EspC is an excreted virulence factor of the type VII (ESX) secretion system of Actinomycetes. The site addressed here was a largely helical surface on which charged and polar side chains lie among aliphatic ones, and the binder was a nanobody. All structures and all changes in binding were predicted by computation, and none was checked by experiment.

Target sequence, possibly a single domain: MDPALDALRDRLAEIVASPPDNTDELVDTLSGLAKLSNQWSEAIQALRAPTRRLVGPAAAASVSVAARRAEESFIELEITLGDALAAQPRAIRQS

Starting nanobody: QVQLVESGGALVQPGGSLRLSCAASGRTDNINSTRWYRQAPGKEREWVAYINRKNGSTLYEDSVKGRFTISRDDARNTVYLQMNSLKPEDTAVYYCAALEWAGDDVSLYWGQGTQVTVSS

Backbone model:
């Protein structure tokens, strides 16, 4: 298993084990998950062409569906992130 | 710093149409998405529509699907909300908001709102 992928899995497990319990922590977690989700979608999209070439068009079509679902997940997370930002108490950062 | 100015809110009859505008100024390079929210009297603010600035992907809250369309004009730094088949339930102050990514920092900028009233 790729050590970088193991580290990512461990970080995700930490979120599950100790979910955020205030808006600042939630914004931080959602920001990280939104960035990850966007990168996840891009990585899956990059697999479409090699999957078509090396496996076949049916497998590539499945990759295309996976990429589309990942993009939809990213969009929902970014909407949620915006809502969480709106719920934050306005502290010292307000100009 | 990003400034947003909404316009286009009005009083209309049920079944009518309006187009709202959200003009952005300032440092807009890092805006990743623009969204519309609305807040009806006595209710919490709710998300209505979203557009991704990079790829143009859109998403809508279920109650406005098929009636509202979000779009953009990059040359004018303006996002629009076309609202058709308006219902009294759409009465609200409509706000645009821009979500900015600056490295690991994320910020949400708001306009001042524009009033939409749907009444006979």
């Amino acid at each position: 298993m790729d050590p970088a992928l193991d580290a990512l899995r461990d970080r995700l497990a930490e979120i599950v084990a100790s979910p955020p319990d205030n808006t600042d922590e939630l914004v931080d977690t959602l920001s990280g998950l939104a960035k990850l989700s966007n990168q996840w979608s891009e990585a899956i999209q990059a697999l479409r062409a090699p999957t078509r070439r090396l496996v076949g068009p049916a497998a590539a079509a499945s990759v295309s569906v996976a990429a589309r679902r990942a993009e939809e997940s990213f969009i929902e997370l970014e909407i949620t992130l915006g809502d969480a930002l709106a719920a934050q108490p306005r502290a010292i950062r307000q100009s | 710093q990003v400034q947003l100015v909404e316009s286009g809110g009005a009083l209309v009859q049920p079944g009518g149409s309006l187009r709202l505008s959200c003009a952005a100024s300032g440092r807009t390079d890092n805006i990743n998405s623009t969204r519309w929210y609305r807040q009806a009297p006595g209710k919490e603010r709710e998300w209505v529509a979203y557009i991704n600035r990079k790829n143009g992907s859109t998403l809508y809250e279920d109650s406005v699907k098929g009636r509202f369309t979000i779009s953009r004009d990059d040359a004018r730094n303006t996002v629009y909300l076309q609202m058709n088949s308006l219902k009294p339930e759409d009465t609200a102050v409509y706000y645009c908001a821009a979500l900015e990514w600056a490295g690991d920092d994320v910020s949400l900028y708001w306009g001042q709102g524009t009033q939409v009233t749907v009444s006979s």

Residues are numbered sequentially along each chain, not by an antibody convention. Each design was made from the current lead, initially the starting nanobody, and compared with it.

## Design 1: position 108

With phenylalanine in place of Leu108 in CDR3, the nanobody was predicted to bind about as well as before. Leucine lay against the target's Leu85 and Ala86, whereas the ring met Gly82 and Leu85. One nonpolar contact apparently replaced another, and leucine was kept.

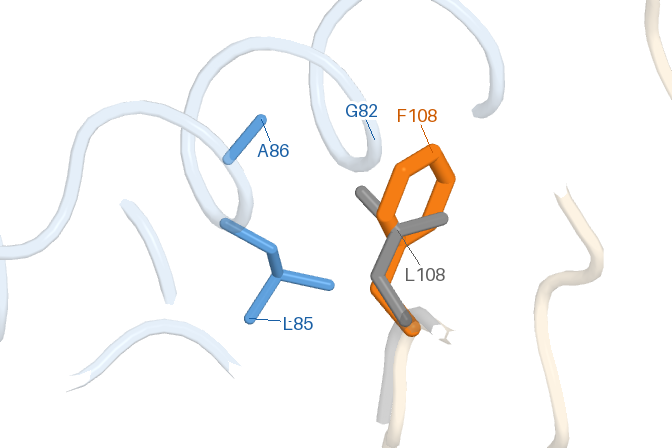
Phenylalanine (orange) in place of Leu108 (gray), with target Gly82, Leu85 and Ala86 (blue). Throughout, dashed lines are the polar contacts of just the one model drawn; a bond that most other predictions lack is treated as absent in the text.

## Design 2: position 99

Lysine in place of Leu99 in CDR3 was predicted to bind worse and was discarded. Leucine had rested against the target's Glu78, Leu81 and Leu85. The variant could not be placed reliably on EspC, but a charge probably suited this partly hydrophobic patch poorly.

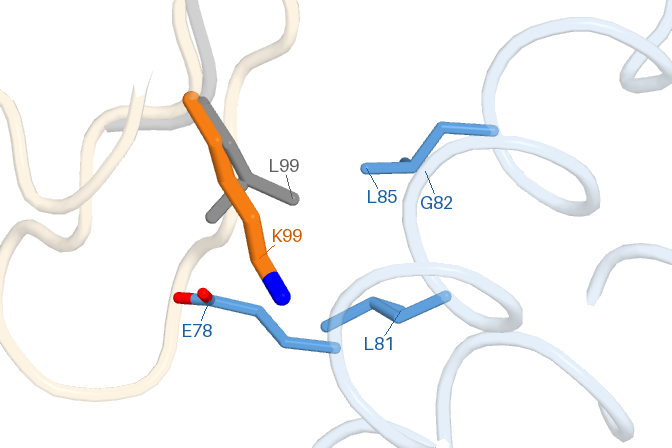
Lysine in place of Leu99, overlaid on the earlier pose, with target Glu78, Leu81, Gly82 and Leu85.

## Design 3: position 57

Alanine in place of Ser57 in CDR2 left predicted binding essentially unchanged. Serine's hydrogen bond to the target's Glu71 disappeared, and alanine only grazed Glu71 and Ile75. The bond therefore seemed to contribute little, although serine stayed.

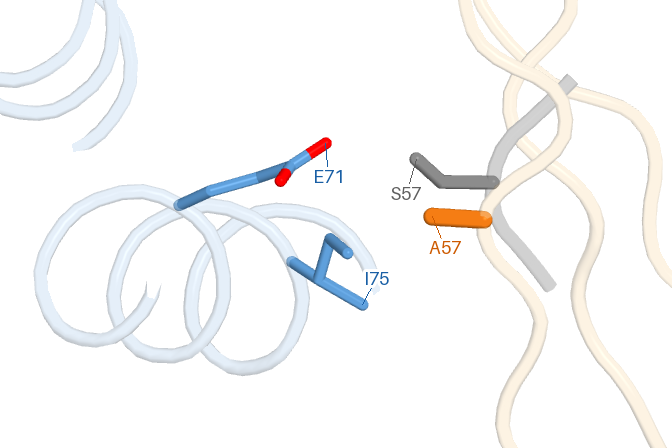
Alanine in place of Ser57, with target Glu71 and Ile75.

## Design 4: position 54

A design with serine in place of Lys54 in CDR2 was predicted to bind much like the current lead. Neither residue made a persistent contact with EspC, and lysine was retained.

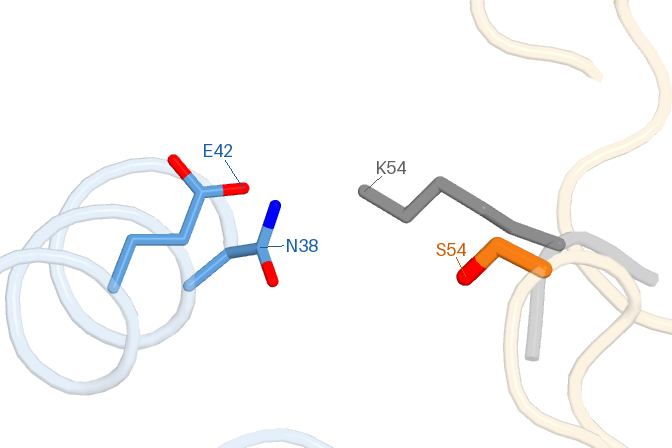
Serine in place of Lys54, with target Asn38 and Glu42.

## Design 5: position 102

Aspartate in place of Ala102 made no appreciable difference to predicted binding and was not adopted. This CDR3 position had no stable target contact with either side chain, so the added charge presumably found no partner.

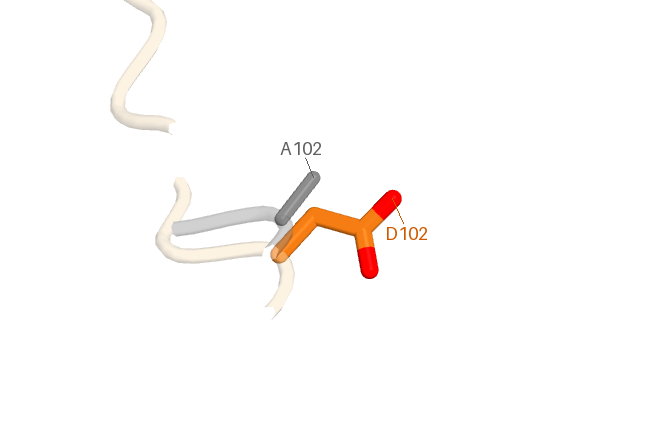
Aspartate in place of Ala102, with no target residue near enough to show.

## Design 6: position 107

With threonine in place of Ser107 in CDR3, predicted binding stayed level. Serine had merely brushed the target's Leu85, and threonine made no lasting contact. The current lead stood.

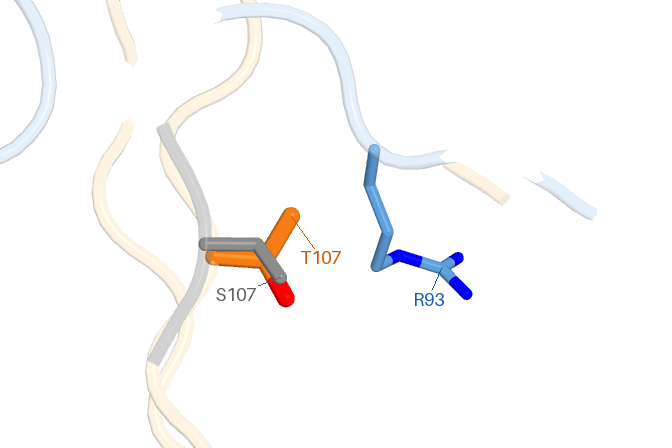
Threonine in place of Ser107, with target Arg93.

## Design 7: position 107

Asparagine in place of Ser107 was predicted to bind neither better nor worse, and was set aside. Its amide offered further hydrogen-bonding groups, but these did not consistently engage EspC.

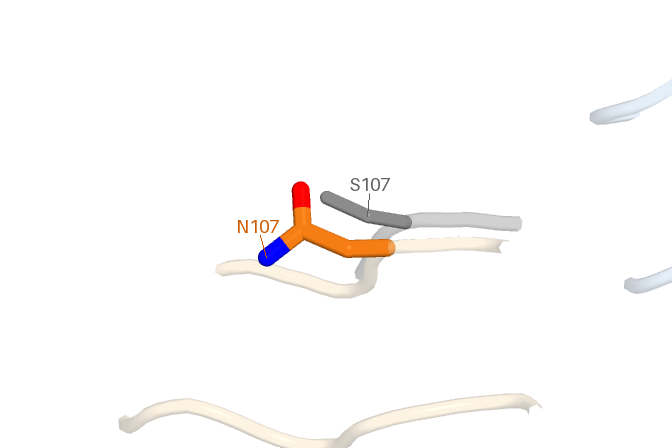
Asparagine in place of Ser107, with no target residue close enough to draw.

## Design 8: position 107

Glutamate in place of Ser107 gave similar predicted binding, so serine remained. The carboxylate formed no regular target contact. Together, the substitutions here suggested a tolerant position at the edge of the interface.

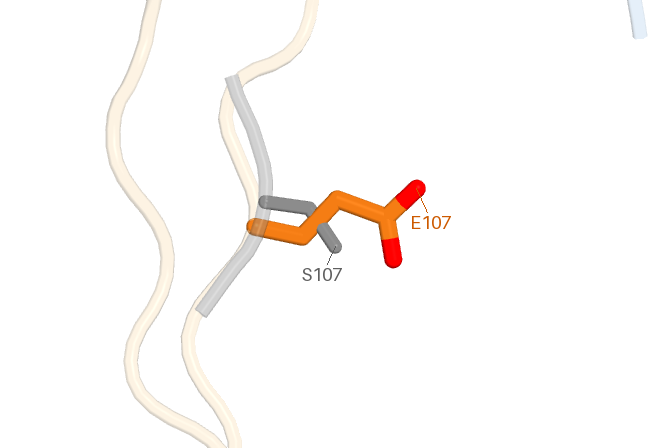
Glutamate in place of Ser107, with no target residue in range.

## Design 9: position 50

With aspartate in place of Tyr50 in CDR2, the nanobody was predicted to bind far worse, and tyrosine stayed. The tyrosine had lain against the target's Ile75, Glu78 and Ile79 and hydrogen-bonded to Glu78. No dependable pose emerged for the variant, but aspartate plausibly sacrificed that packing while bringing like charges together.

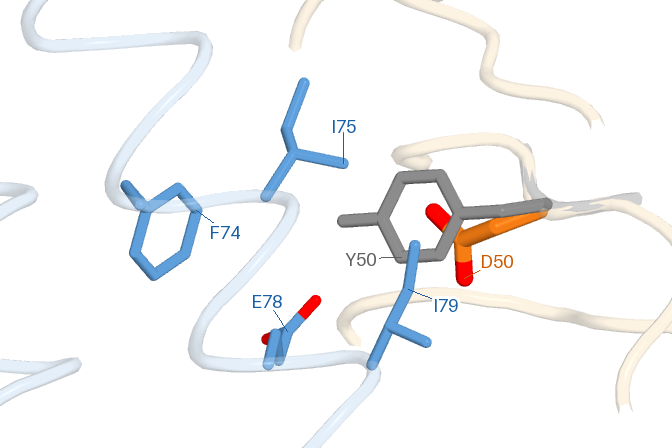
Aspartate in place of Tyr50, overlaid on the earlier pose, with target Phe74, Ile75, Glu78 and Ile79.

## Design 10: position 50

Proline in place of Tyr50 was predicted to bind worse and was rejected. Its binding geometry was uncertain. Because proline is uncharged, repulsion could not explain both results at this position; loss of the aromatic ring and hydroxyl was a likelier common cause. Proline may also have strained the backbone.

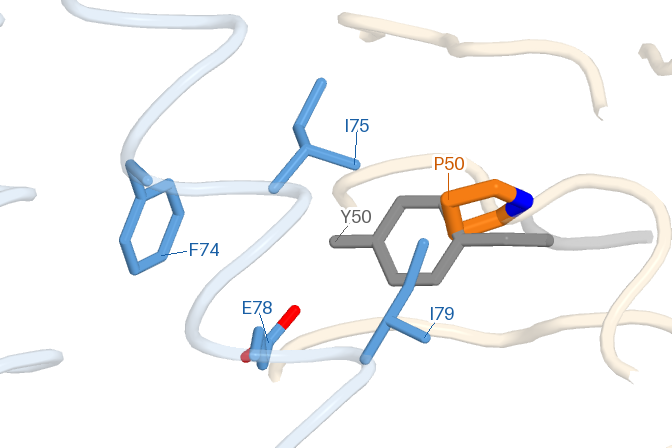
Proline in place of Tyr50, overlaid on the earlier pose, with target Phe74, Ile75, Glu78 and Ile79.

## Design 11: position 59

Arginine in place of Leu59 in CDR2 was predicted to bind better, and this design became the current lead. Leucine had contacted the target's Ile75, Glu76 and Ile79. Arginine preserved the packing against the isoleucines and formed a salt bridge with Glu76. Its long aliphatic stem and charged tip apparently matched a hydrophobic patch bordered by an acid.

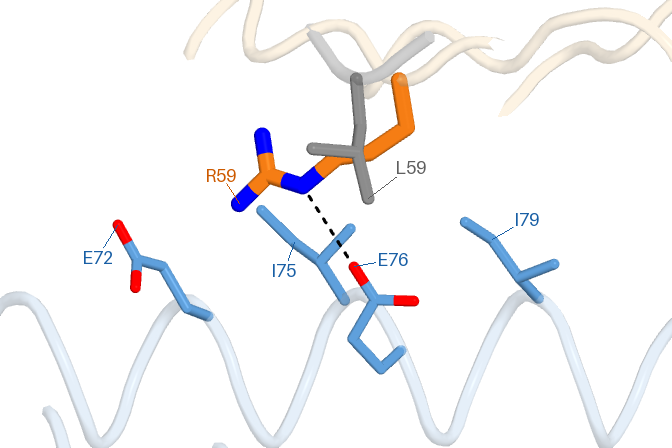
Arginine in place of Leu59, with target Glu72, Ile75, Glu76 and Ile79.

## Design 12: position 99

Isoleucine in place of Leu99 left predicted binding about the same and was not carried forward. In the current lead, leucine touched the target's Glu78 and Leu81; isoleucine retained only Glu78, while the binder's Tyr37 gained a hydrogen bond to the backbone of target Gly82. Set beside the lysine result, this suggested that nonpolar character mattered more than exact shape.

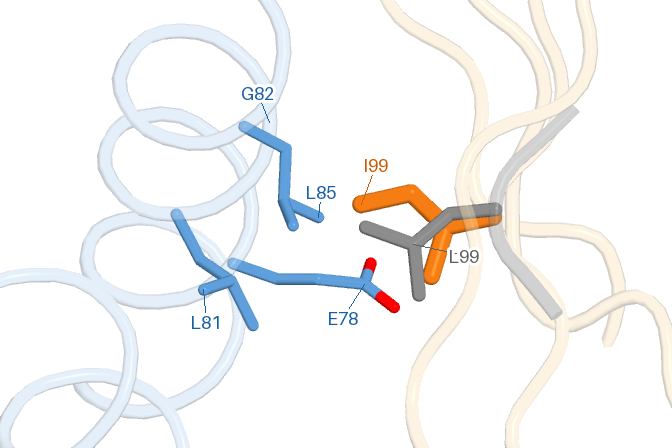
Isoleucine in place of Leu99, with target Glu78, Leu81, Gly82 and Leu85.

## Design 13: position 35

With tyrosine in place of Arg35 in CDR1, the design was predicted to bind better and became the current lead. Arginine had formed a salt bridge with the target's Glu78, whereas tyrosine hydrogen-bonded to that residue's backbone and lay over Gly82. Glycine leaves a helix surface exposed, which may have accommodated the flat ring.

Elsewhere, the binder's Tyr37 gained hydrogen bonds to the backbone of target Gly82 and Asp83, and the binder's Lys54 paired with target Glu42. The benefit may thus have been spread across the interface.

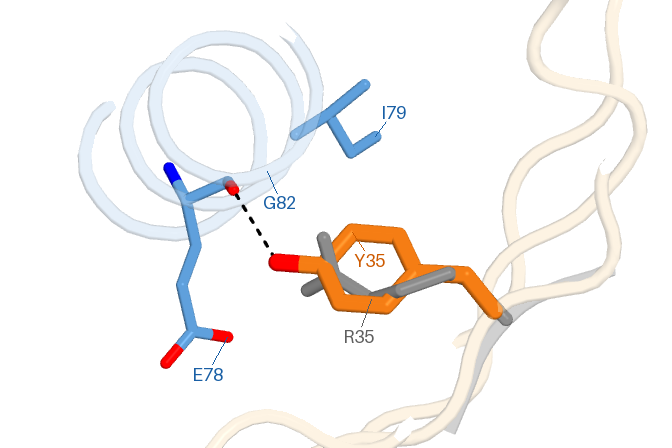
Tyrosine in place of Arg35, with target Glu78, Ile79 and Gly82.

## Design 14: position 101

Tyrosine in place of Trp101 in CDR3 was predicted to bind comparably, and tryptophan was kept. The smaller ring maintained packing with the target's Lys35 and Leu81 and a hydrogen bond to Glu78, but lost Ser31 and Ala34. The salt bridge from binder Asp104 to target Lys35 also disappeared. New contacts of binder Leu99 with target Leu81, and binder Val106 with target Ser31, may have compensated.

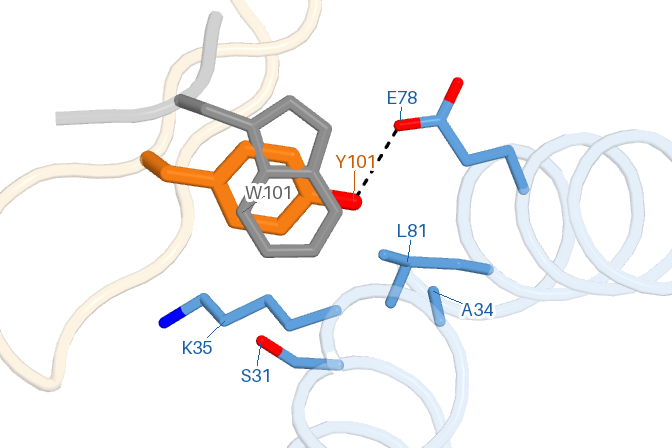
Tyrosine in place of Trp101, with target Ser31, Ala34, Lys35, Glu78 and Leu81.

## Design 15: position 59

A design with isoleucine in place of Arg59 was predicted to bind worse, so arginine stayed. Packing against the target's Ile75 and Ile79 survived, but the salt bridge to Glu76 was lost, as was that between binder Lys54 and target Glu42. With both leucine and isoleucine falling short, charge appeared to be arginine's advantage.

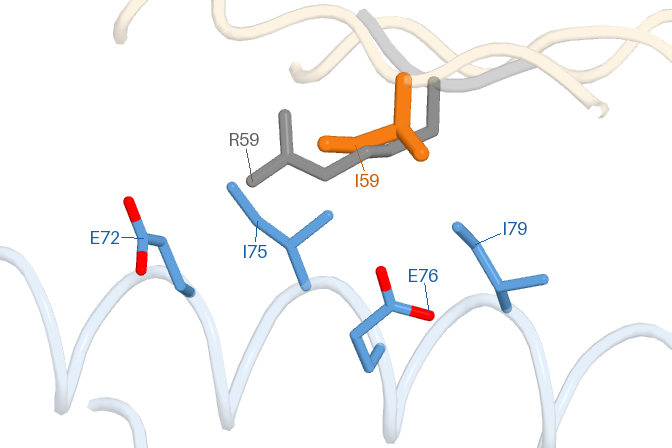
Isoleucine in place of Arg59, with target Glu72, Ile75, Glu76 and Ile79.

## Design 16: position 52

Arginine in place of Asn52 in CDR2 was predicted to bind better and was adopted. Asparagine had scarcely reached the target's Phe74 and Glu78. Arginine lay against Phe74, hydrogen-bonded to target Asn38 and formed a salt bridge with target Glu71, so both length and charge probably helped.

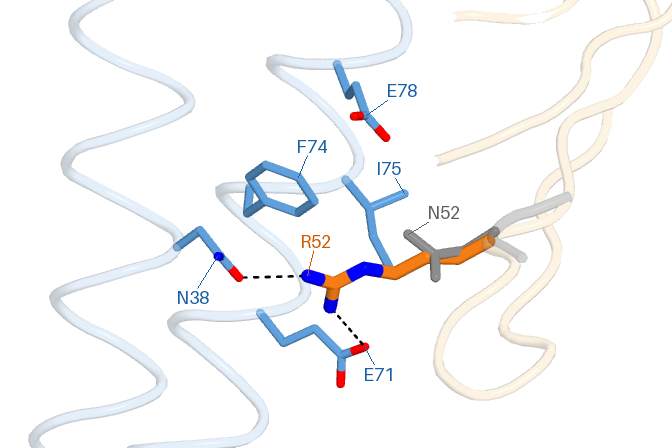
Arginine in place of Asn52, with target Asn38, Glu71, Phe74, Ile75 and Glu78.

## The final design

Design 16 was the best overall, combining tyrosine in place of Arg35, arginine in place of Asn52 and arginine in place of Leu59. It was predicted to bind far better than the starting nanobody, with moderate confidence in the modelled interface.

Final sequence: QVQLVESGGALVQPGGSLRLSCAASGRTDNINSTYWYRQAPGKEREWVAYIRRKNGSTRYEDSVKGRFTISRDDARNTVYLQMNSLKPEDTAVYYCAALEWAGDDVSLYWGQGTQVTVSS

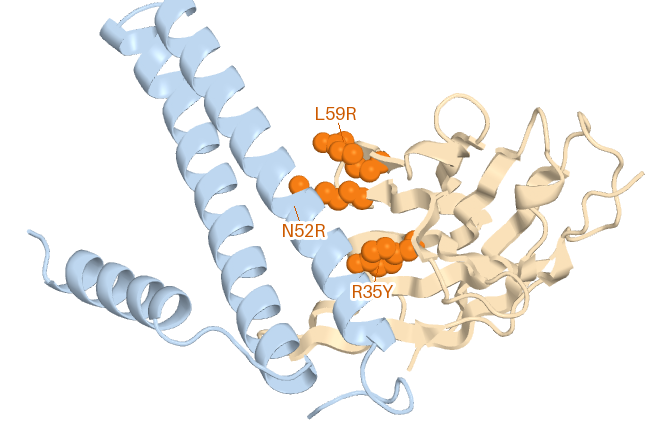
The final complex, with EspC pale blue, the nanobody pale orange and the substituted side chains as orange spheres.

## What EspC asks of a binder

The predictions favored long, positive side chains at binder positions 52 and 59, able to pack against the helix while reaching target Glu71 and Glu76. Around target Glu78 they favored hydrogen-bonding aromatics: tyrosine at binder positions 35 and 50, and tryptophan or tyrosine at 101. Positive charge was not always preferred, since tyrosine surpassed arginine at 35. Nonpolar residues suited binder positions 99 and 108.

The changes to avoid, by these predictions, were aspartate or proline at 50, lysine at 99, and a purely aliphatic residue at 59. The substitutions tried at 54, 57, 102 and 107 offered no computed gain, although the binder's Lys54 was tested only before it acquired its salt bridge and should not be assumed dispensable.